# Minibinder substitutions against an archaeal CoA-binding domain-containing protein

Target, a CoA-binding domain-containing protein from Archaea: MQTLKDLPQETAIEHCIEMKNIALIGISPLPESASYQDLKGMLERGYTIHLVNPSLSKRGIKILGLNVYSSMVEIEDVVEVVNLHVATEDVGKWMDDLSERMERHGDIGAIWFEPNIDPAQYLEDAYDFGWMVITEVCILSEIKKADAGHNNAEIRP

Starting binder: MKKEKIEELIKSIEKFADELVEFFEKRVKKGDKYSYSAILRMFERRAAPYLRYLRKQLKEIEKE

All structures and binding outcomes here are computational predictions, and none has been measured.

## 1. K33A + R46P

The starting binder is the first reference. Its loop residue Lys33 grazes target Glu103, while Arg46, in helix 2, packs against target Met1 and Gly130 and hydrogen-bonds to the Phe129 backbone.

Predicted affinity decreases, and the variant has no reliable docked position. Proline lacks a backbone NH and may distort helix 2, though its effect cannot be separated from that of K33A.

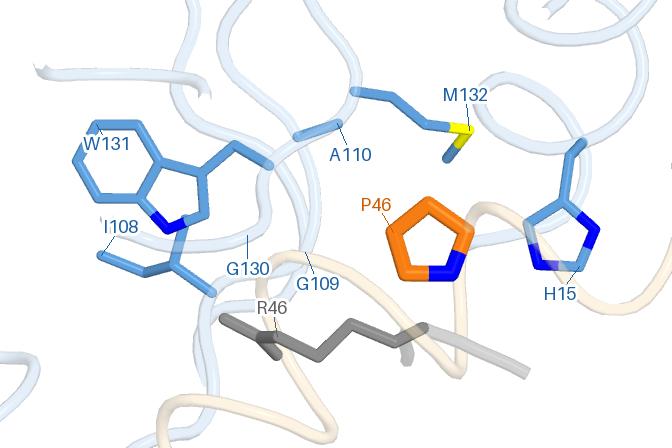
R46P overlaid on the reference pose near target Gly109, Gly130 and Met132, with the old side chain gray, the new one orange and target residues blue. Only one of the repeated predictions is pictured each time, with dashes for its possible hydrogen bonds; the description keeps to bonds found in a majority of the models.

## 2. A48S

Binder Ala48, in helix 2, makes only marginal contact with target His15.

Computed binding goes up, and this variant becomes the reference. Serine places a hydroxyl near the histidine, but the contact remains marginal and does not explain the gain.

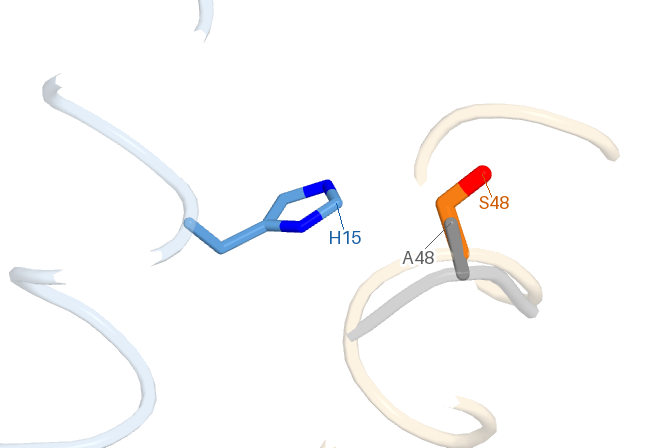
A48S beside target His15.

## 3. S35V + P49K

Binder Ser35, in the loop, has no persistent target contact. Pro49, in helix 2, rests against target His15 and Met132.

Predicted affinity is much lower, with no dependable model of the complex. A long, charged lysine may fit poorly against the methionine, although valine could also disturb the binder's loop.

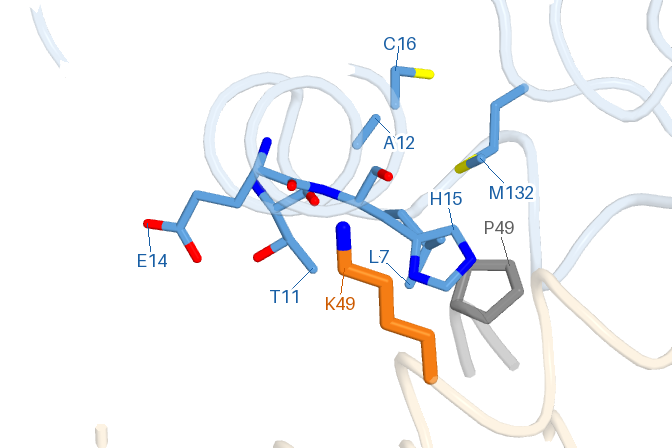
P49K overlaid on the reference pose among target Leu7, His15 and Met132.

## 4. P49A

This substitution alone replaces the binder's proline ring, which lies against target His15 and Met132.

Computed binding goes down, and the binder's placement becomes uncertain. Alanine normally suits a helix, so the ring's packing or its influence on helix shape may matter in this particular sequence.

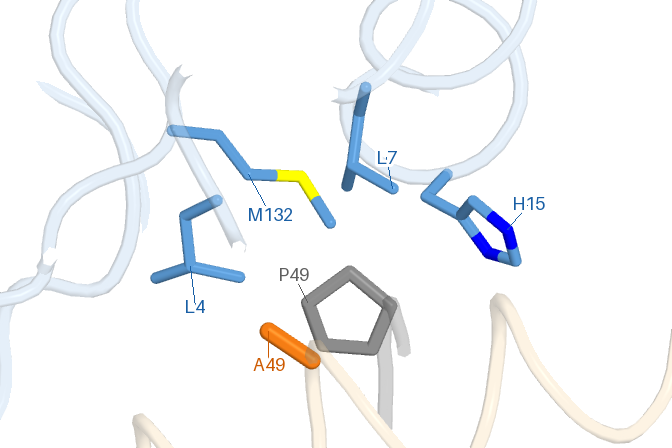
P49A with target Leu4, Leu7, His15 and Met132.

## 5. K56N

Binder Lys56, late in helix 2, hydrogen-bonds to target Thr11 and forms a salt bridge with Glu14.

The result is lower predicted affinity. Asn56 keeps no stable target contact, and binder Arg45 stops packing against target Glu80. Asparagine probably lacks both the reach and the charge to engage Glu14.

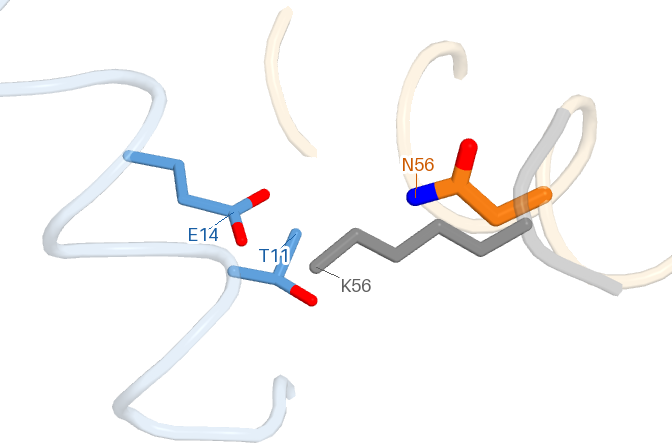
K56N facing target Thr11 and Glu14.

## 6. R27L + R52F

Binder Arg27, in helix 1, brushes target Asp128 and Phe129. Arg52, in helix 2, lies along target Thr11, Glu14 and His15, with a hydrogen bond to His15 and a salt bridge to Glu18.

Predicted affinity increases, and both substitutions enter the reference. Phe52 keeps the packing without the polar bonds, while Leu27 has no lasting target contact. In the binder's loop, Lys33 now packs against target Glu103, and Ser35 hydrogen-bonds to the backbone of Glu103 and Arg104. Binder Glu19 loses its contacts with target Met1 and Gln2.

An aromatic ring may cover this helical surface at a lower desolvation cost than arginine, but neither substitution is tested alone.

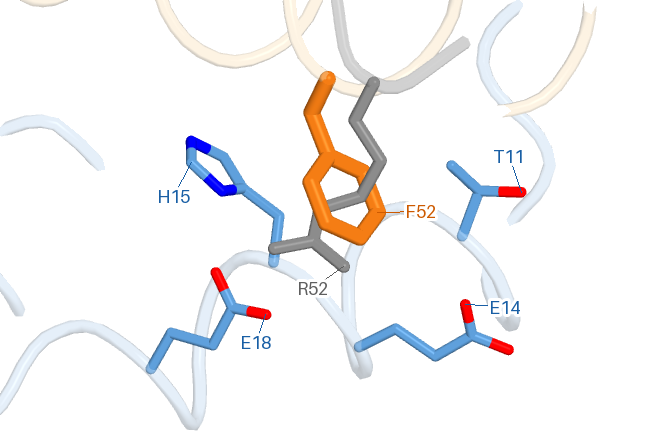
R52F against target Thr11, Glu14, His15 and Glu18.

## 7. E19R + R46L

Binder Glu19, in helix 1, now only skims target Gln2 and Thr3. Arg46 packs against target Leu4 and Gly130.

Computed binding goes down. Yet Arg19 packs against Gln2 and Thr3 and forms a salt bridge with target Asp6, and Leu46 adds Thr3 to its neighbors. Binder Tyr53 also gains packing against target Pro8 and Thr11. These apparently favorable contacts leave the decline unexplained.

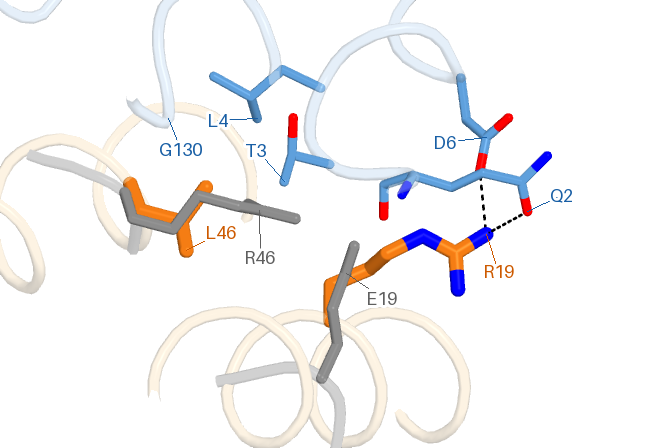
R46L and E19R near target Gln2, Thr3, Leu4, Asp6 and Gly130.

## 8. R45K

Binder Arg45, in helix 2, lies against the target loop from Asp107 to Gly109 and hydrogen-bonds to the Asp107 backbone.

Predicted affinity is essentially unchanged, so arginine stays. Lysine preserves the packing and trades the hydrogen bond for a salt bridge with target Glu80. Either long, positive side chain seems to suit this acidic neighborhood.

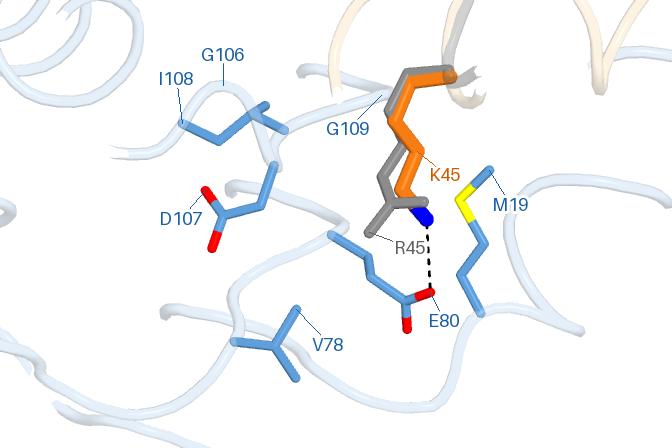
R45K near target Glu80, Asp107, Ile108 and Gly109.

## 9. A38V + P49A

Binder Ala38, early in helix 2, touches target His105. Pro49 sits against target Leu4, His15 and Met132.

Predicted affinity is higher, and the pair is carried forward. Val38 stays on His105, while Ala49 retains only Met132. Binder Tyr50 gains packing against target Leu4, as does Tyr53 against Pro8 and Thr11. Binder Ser35 and Met42 lose their hydrogen bonds to the target backbone.

Valine may cover His105 better, and removing proline may let helix 2 settle differently. Because P49A alone lowers predicted affinity in variant 4, its effect may depend on the surrounding sequence, or A38V may outweigh its cost.

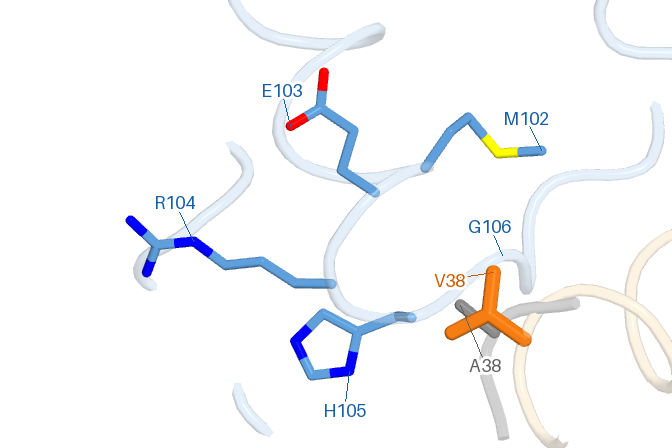
A38V beside target His105 and neighboring residues from Met102 to Gly106.

## 10. F23S + M42I

Binder Phe23, in helix 1, packs against target Phe129 and Gly130. Met42, in helix 2, contacts target Met102, Gly106 and the same Phe129.

Computed binding goes down sharply. Ser23 has no persistent target contact, and Ile42 keeps only Met102 and Gly106, so both let go of Phe129. Amid other shifts, binder Arg45 gains a salt bridge with target Glu80, and Tyr34 leaves target Met102. Lost hydrophobic cover over Phe129 is a likely cause.

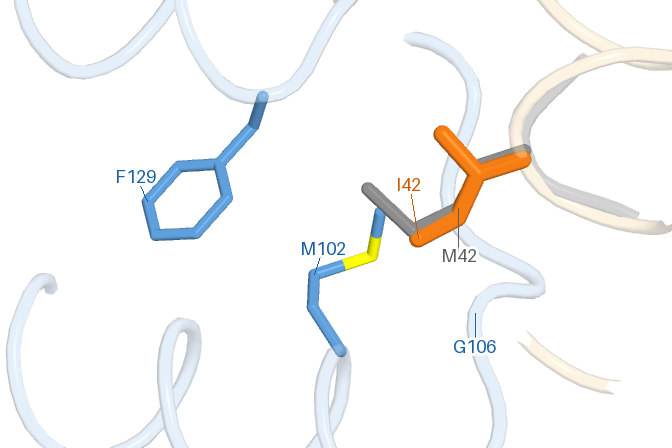
M42I with target Met102, Gly106 and Phe129.

## 11. F23G + R41V

Binder Phe23 covers target Phe129 and Gly130. Arg41, in helix 2, hydrogen-bonds to the backbone of target His105 and packs along Gly106 and Asp107.

Predicted affinity decreases steeply. Gly23 loses the ring's contacts, and Val41 keeps its packing but has no side-chain hydrogen-bond donor. Although unchanged, binder Met42 also leaves Phe129, suggesting that Phe23 helps position it. Glycine may weaken helix 1 as well, and the share due to R41V is unknown.

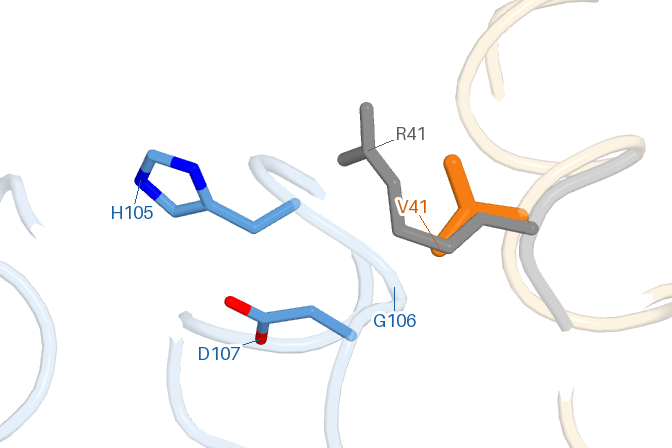
R41V alongside target His105, Gly106 and Asp107.

## 12. V38Y + Y50L

In helix 2, binder Val38 rests on target His105 and Tyr50 on target Leu4.

This pair has far lower predicted affinity and yields no trustworthy pose. Tyrosine may be too bulky beside His105, or leucine may be a poor replacement for the broad ring against Leu4.

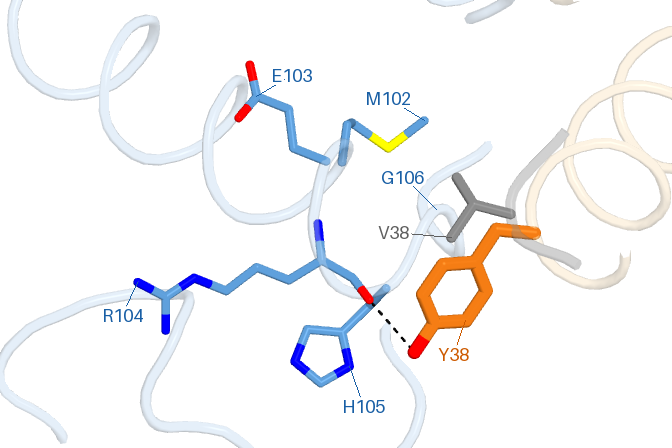
V38Y near target Glu103, Arg104 and His105.

## 13. E19Q + V38Q

Binder Glu19 packs against target Thr3, and Val38 against target His105.

Computed binding goes down by a wide margin. Gln19 only grazes target Asp6. Gln38 keeps the His105 contact and adds hydrogen bonds to the target backbone at Glu103 and Arg104, while binder Arg45 forms a salt bridge with target Glu80. The contacts offer no clear explanation, though the new bonds may not repay the cost of removing water from polar groups.

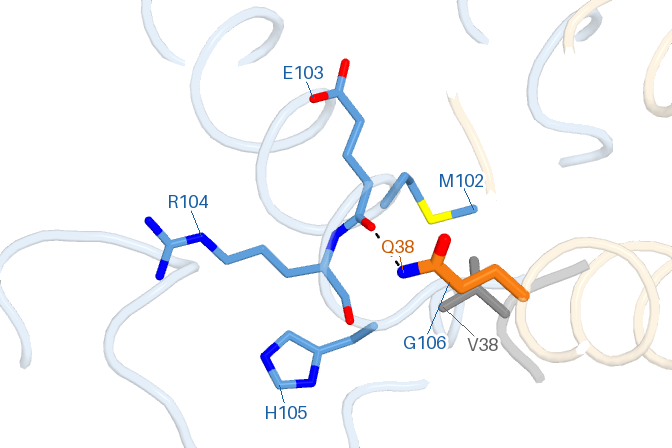
V38Q beside target Glu103, Arg104 and His105.

## 14. R41H + R46Y

Binder Arg41 hydrogen-bonds to the target His105 backbone and lies along Gly106 and Asp107. Arg46 touches target Leu4.

Predicted affinity is much lower, and the docking is uncertain. Histidine may be too short to preserve the backbone bond, and a rigid tyrosine may crowd the interface.

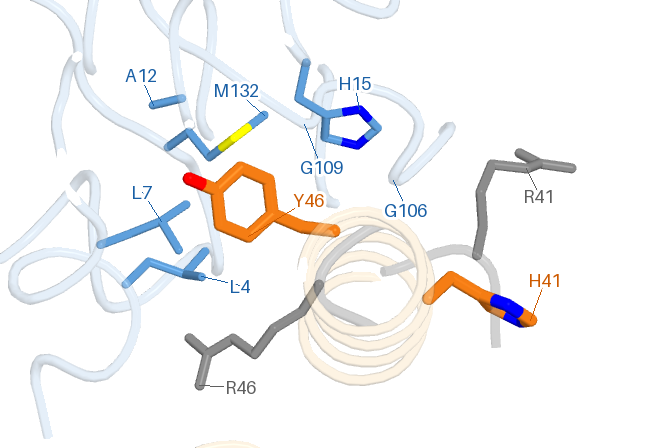
R41H and R46Y overlaid on the reference pose near target Leu4, Gly106, Gly109 and Met132.

## 15. K26L + A49V

Binder Lys26, in helix 1, has no regular partner on the target. Ala49 packs against target Met132.

A large decrease in predicted affinity follows, with no reliable bound arrangement. Valine branches close to the backbone, which could crowd Met132 or strain helix 2, but K26L may also contribute.

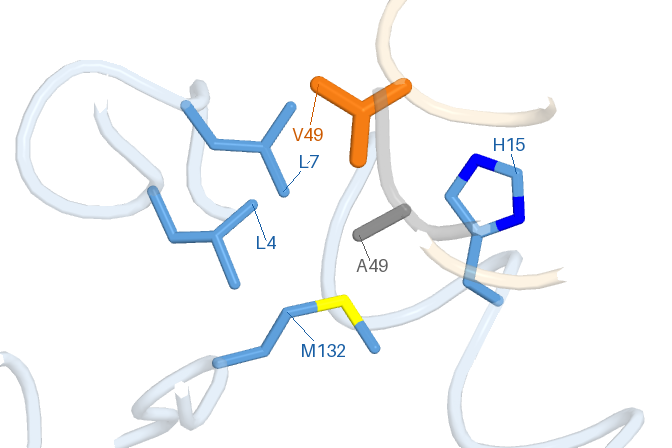
A49V among target Leu4, Leu7, His15 and Met132.

## 16. E19Y + Y50K

Binder Glu19 and Tyr50 meet the target's N-terminal segment, at Thr3 and Leu4 respectively.

Computed binding goes down substantially, and no dependable pose emerges. Lysine puts a charge beside hydrophobic Leu4. Together with variant 12, this suggests a preference for tyrosine at position 50, although both variants carry a second substitution.

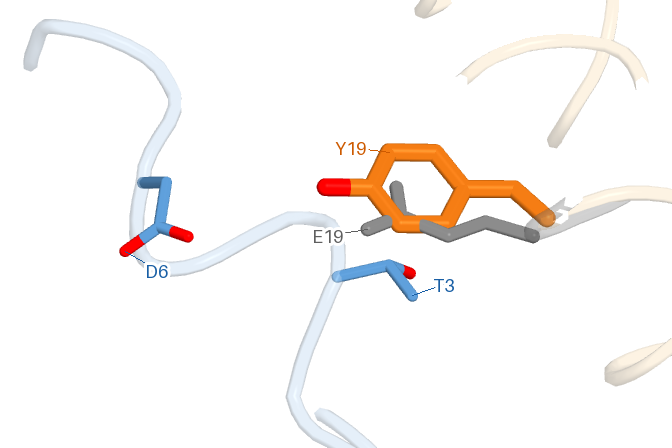
E19Y overlaid on the reference pose beside target Thr3 and Asp6.

## 17. K26R + R46A

Binder Lys26 makes no sustained target contact, while Arg46 packs against target Leu4.

Predicted affinity increases, making this variant the reference. Arg26 lightly touches target Met1, Thr3 and Asp128, and Ala46 grazes Thr3, Leu4 and Gly130. Binder Ala49 now packs against Leu4, and Tyr50 hydrogen-bonds to its backbone. Meanwhile, binder Lys56 loses target Thr11, and Glu19 sits near the like-charged target Asp6.

A small, helix-friendly residue at 46 may let the target's N-terminal segment settle closer. That fits the declines in variants with proline, leucine or tyrosine there, but none isolates this position.

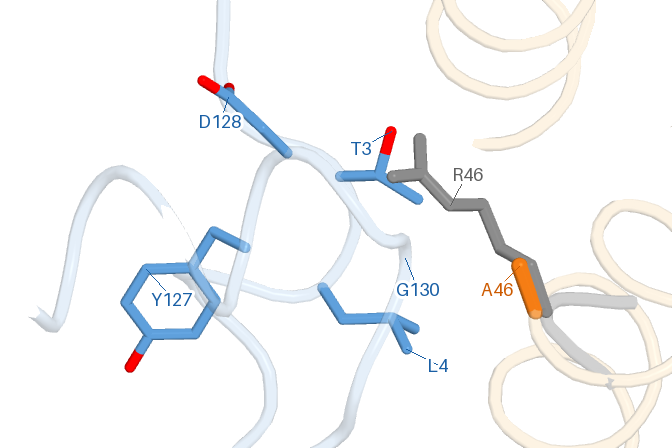
R46A near target Thr3, Leu4, Asp128 and Gly130.

## 18. D18K + E44L

Neither binder Asp18, in helix 1, nor Glu44, in helix 2, has a stable contact with the target.

Predicted affinity is far lower, and the binder cannot be placed reliably. Direct contacts do not account for this. Removing these acids makes an already basic binder more positive and may disrupt charge pairing within its helices.

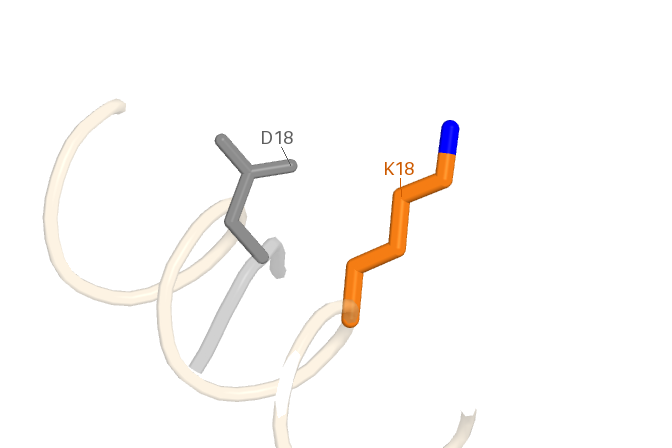
D18K overlaid on the reference pose, with no target residue close enough to be drawn.

## The best design and what the target favors

Variant 17 is the best overall, carrying K26R + R27L + A38V + R46A + A48S + P49A + R52F. Its predicted affinity is far higher than that of the starting binder, and its interface is modelled with confidence.

Final binder: MKKEKIEELIKSIEKFADELVEFFERLVKKGDKYSYSVILRMFERAASAYLFYLRKQLKEIEKE

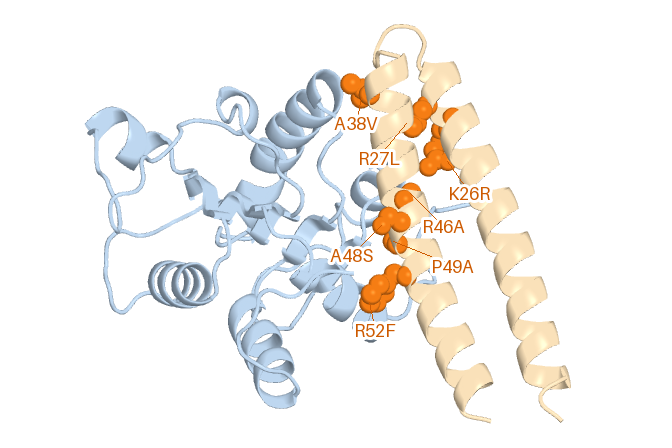
The final complex, with the target pale blue, the binder pale orange and side chains that differ from the start as orange spheres.

The predictions favor an interface carried mainly by binder helix 2, supported by Phe23 from helix 1. Phe23 and Met42 supply hydrophobic cover for target Phe129. Binder Tyr50 and Tyr53 lay aromatic rings along target Leu4 to Thr11, and Phe52 covers Thr11, Glu14 and His15. Compact residues are favored where the fit appears close: Val38 against target His105, Ala46 near Leu4, Ala49 against Leu4 and Met132, and Ser48, which hydrogen-bonds to His15 in the final model.

Long, positive side chains suit the polar sites. The models support binder Arg41 at the target His105 backbone, arginine or lysine at 45 near target Asp107 and Glu80, and Lys56 opposite target Glu14. Only the preferences at 45, 48 and 56, and the early one for proline at 49, come from single substitutions, so the rest are less certain.

The predictions argue against shrinking binder Phe23, replacing Tyr50 or Lys56, putting proline at 46, or adding bulk to the final residues at 38, 46 and 49. They also caution against removing binder Asp18 and Glu44 together, and against trusting an added salt bridge or hydrogen bond to raise predicted affinity.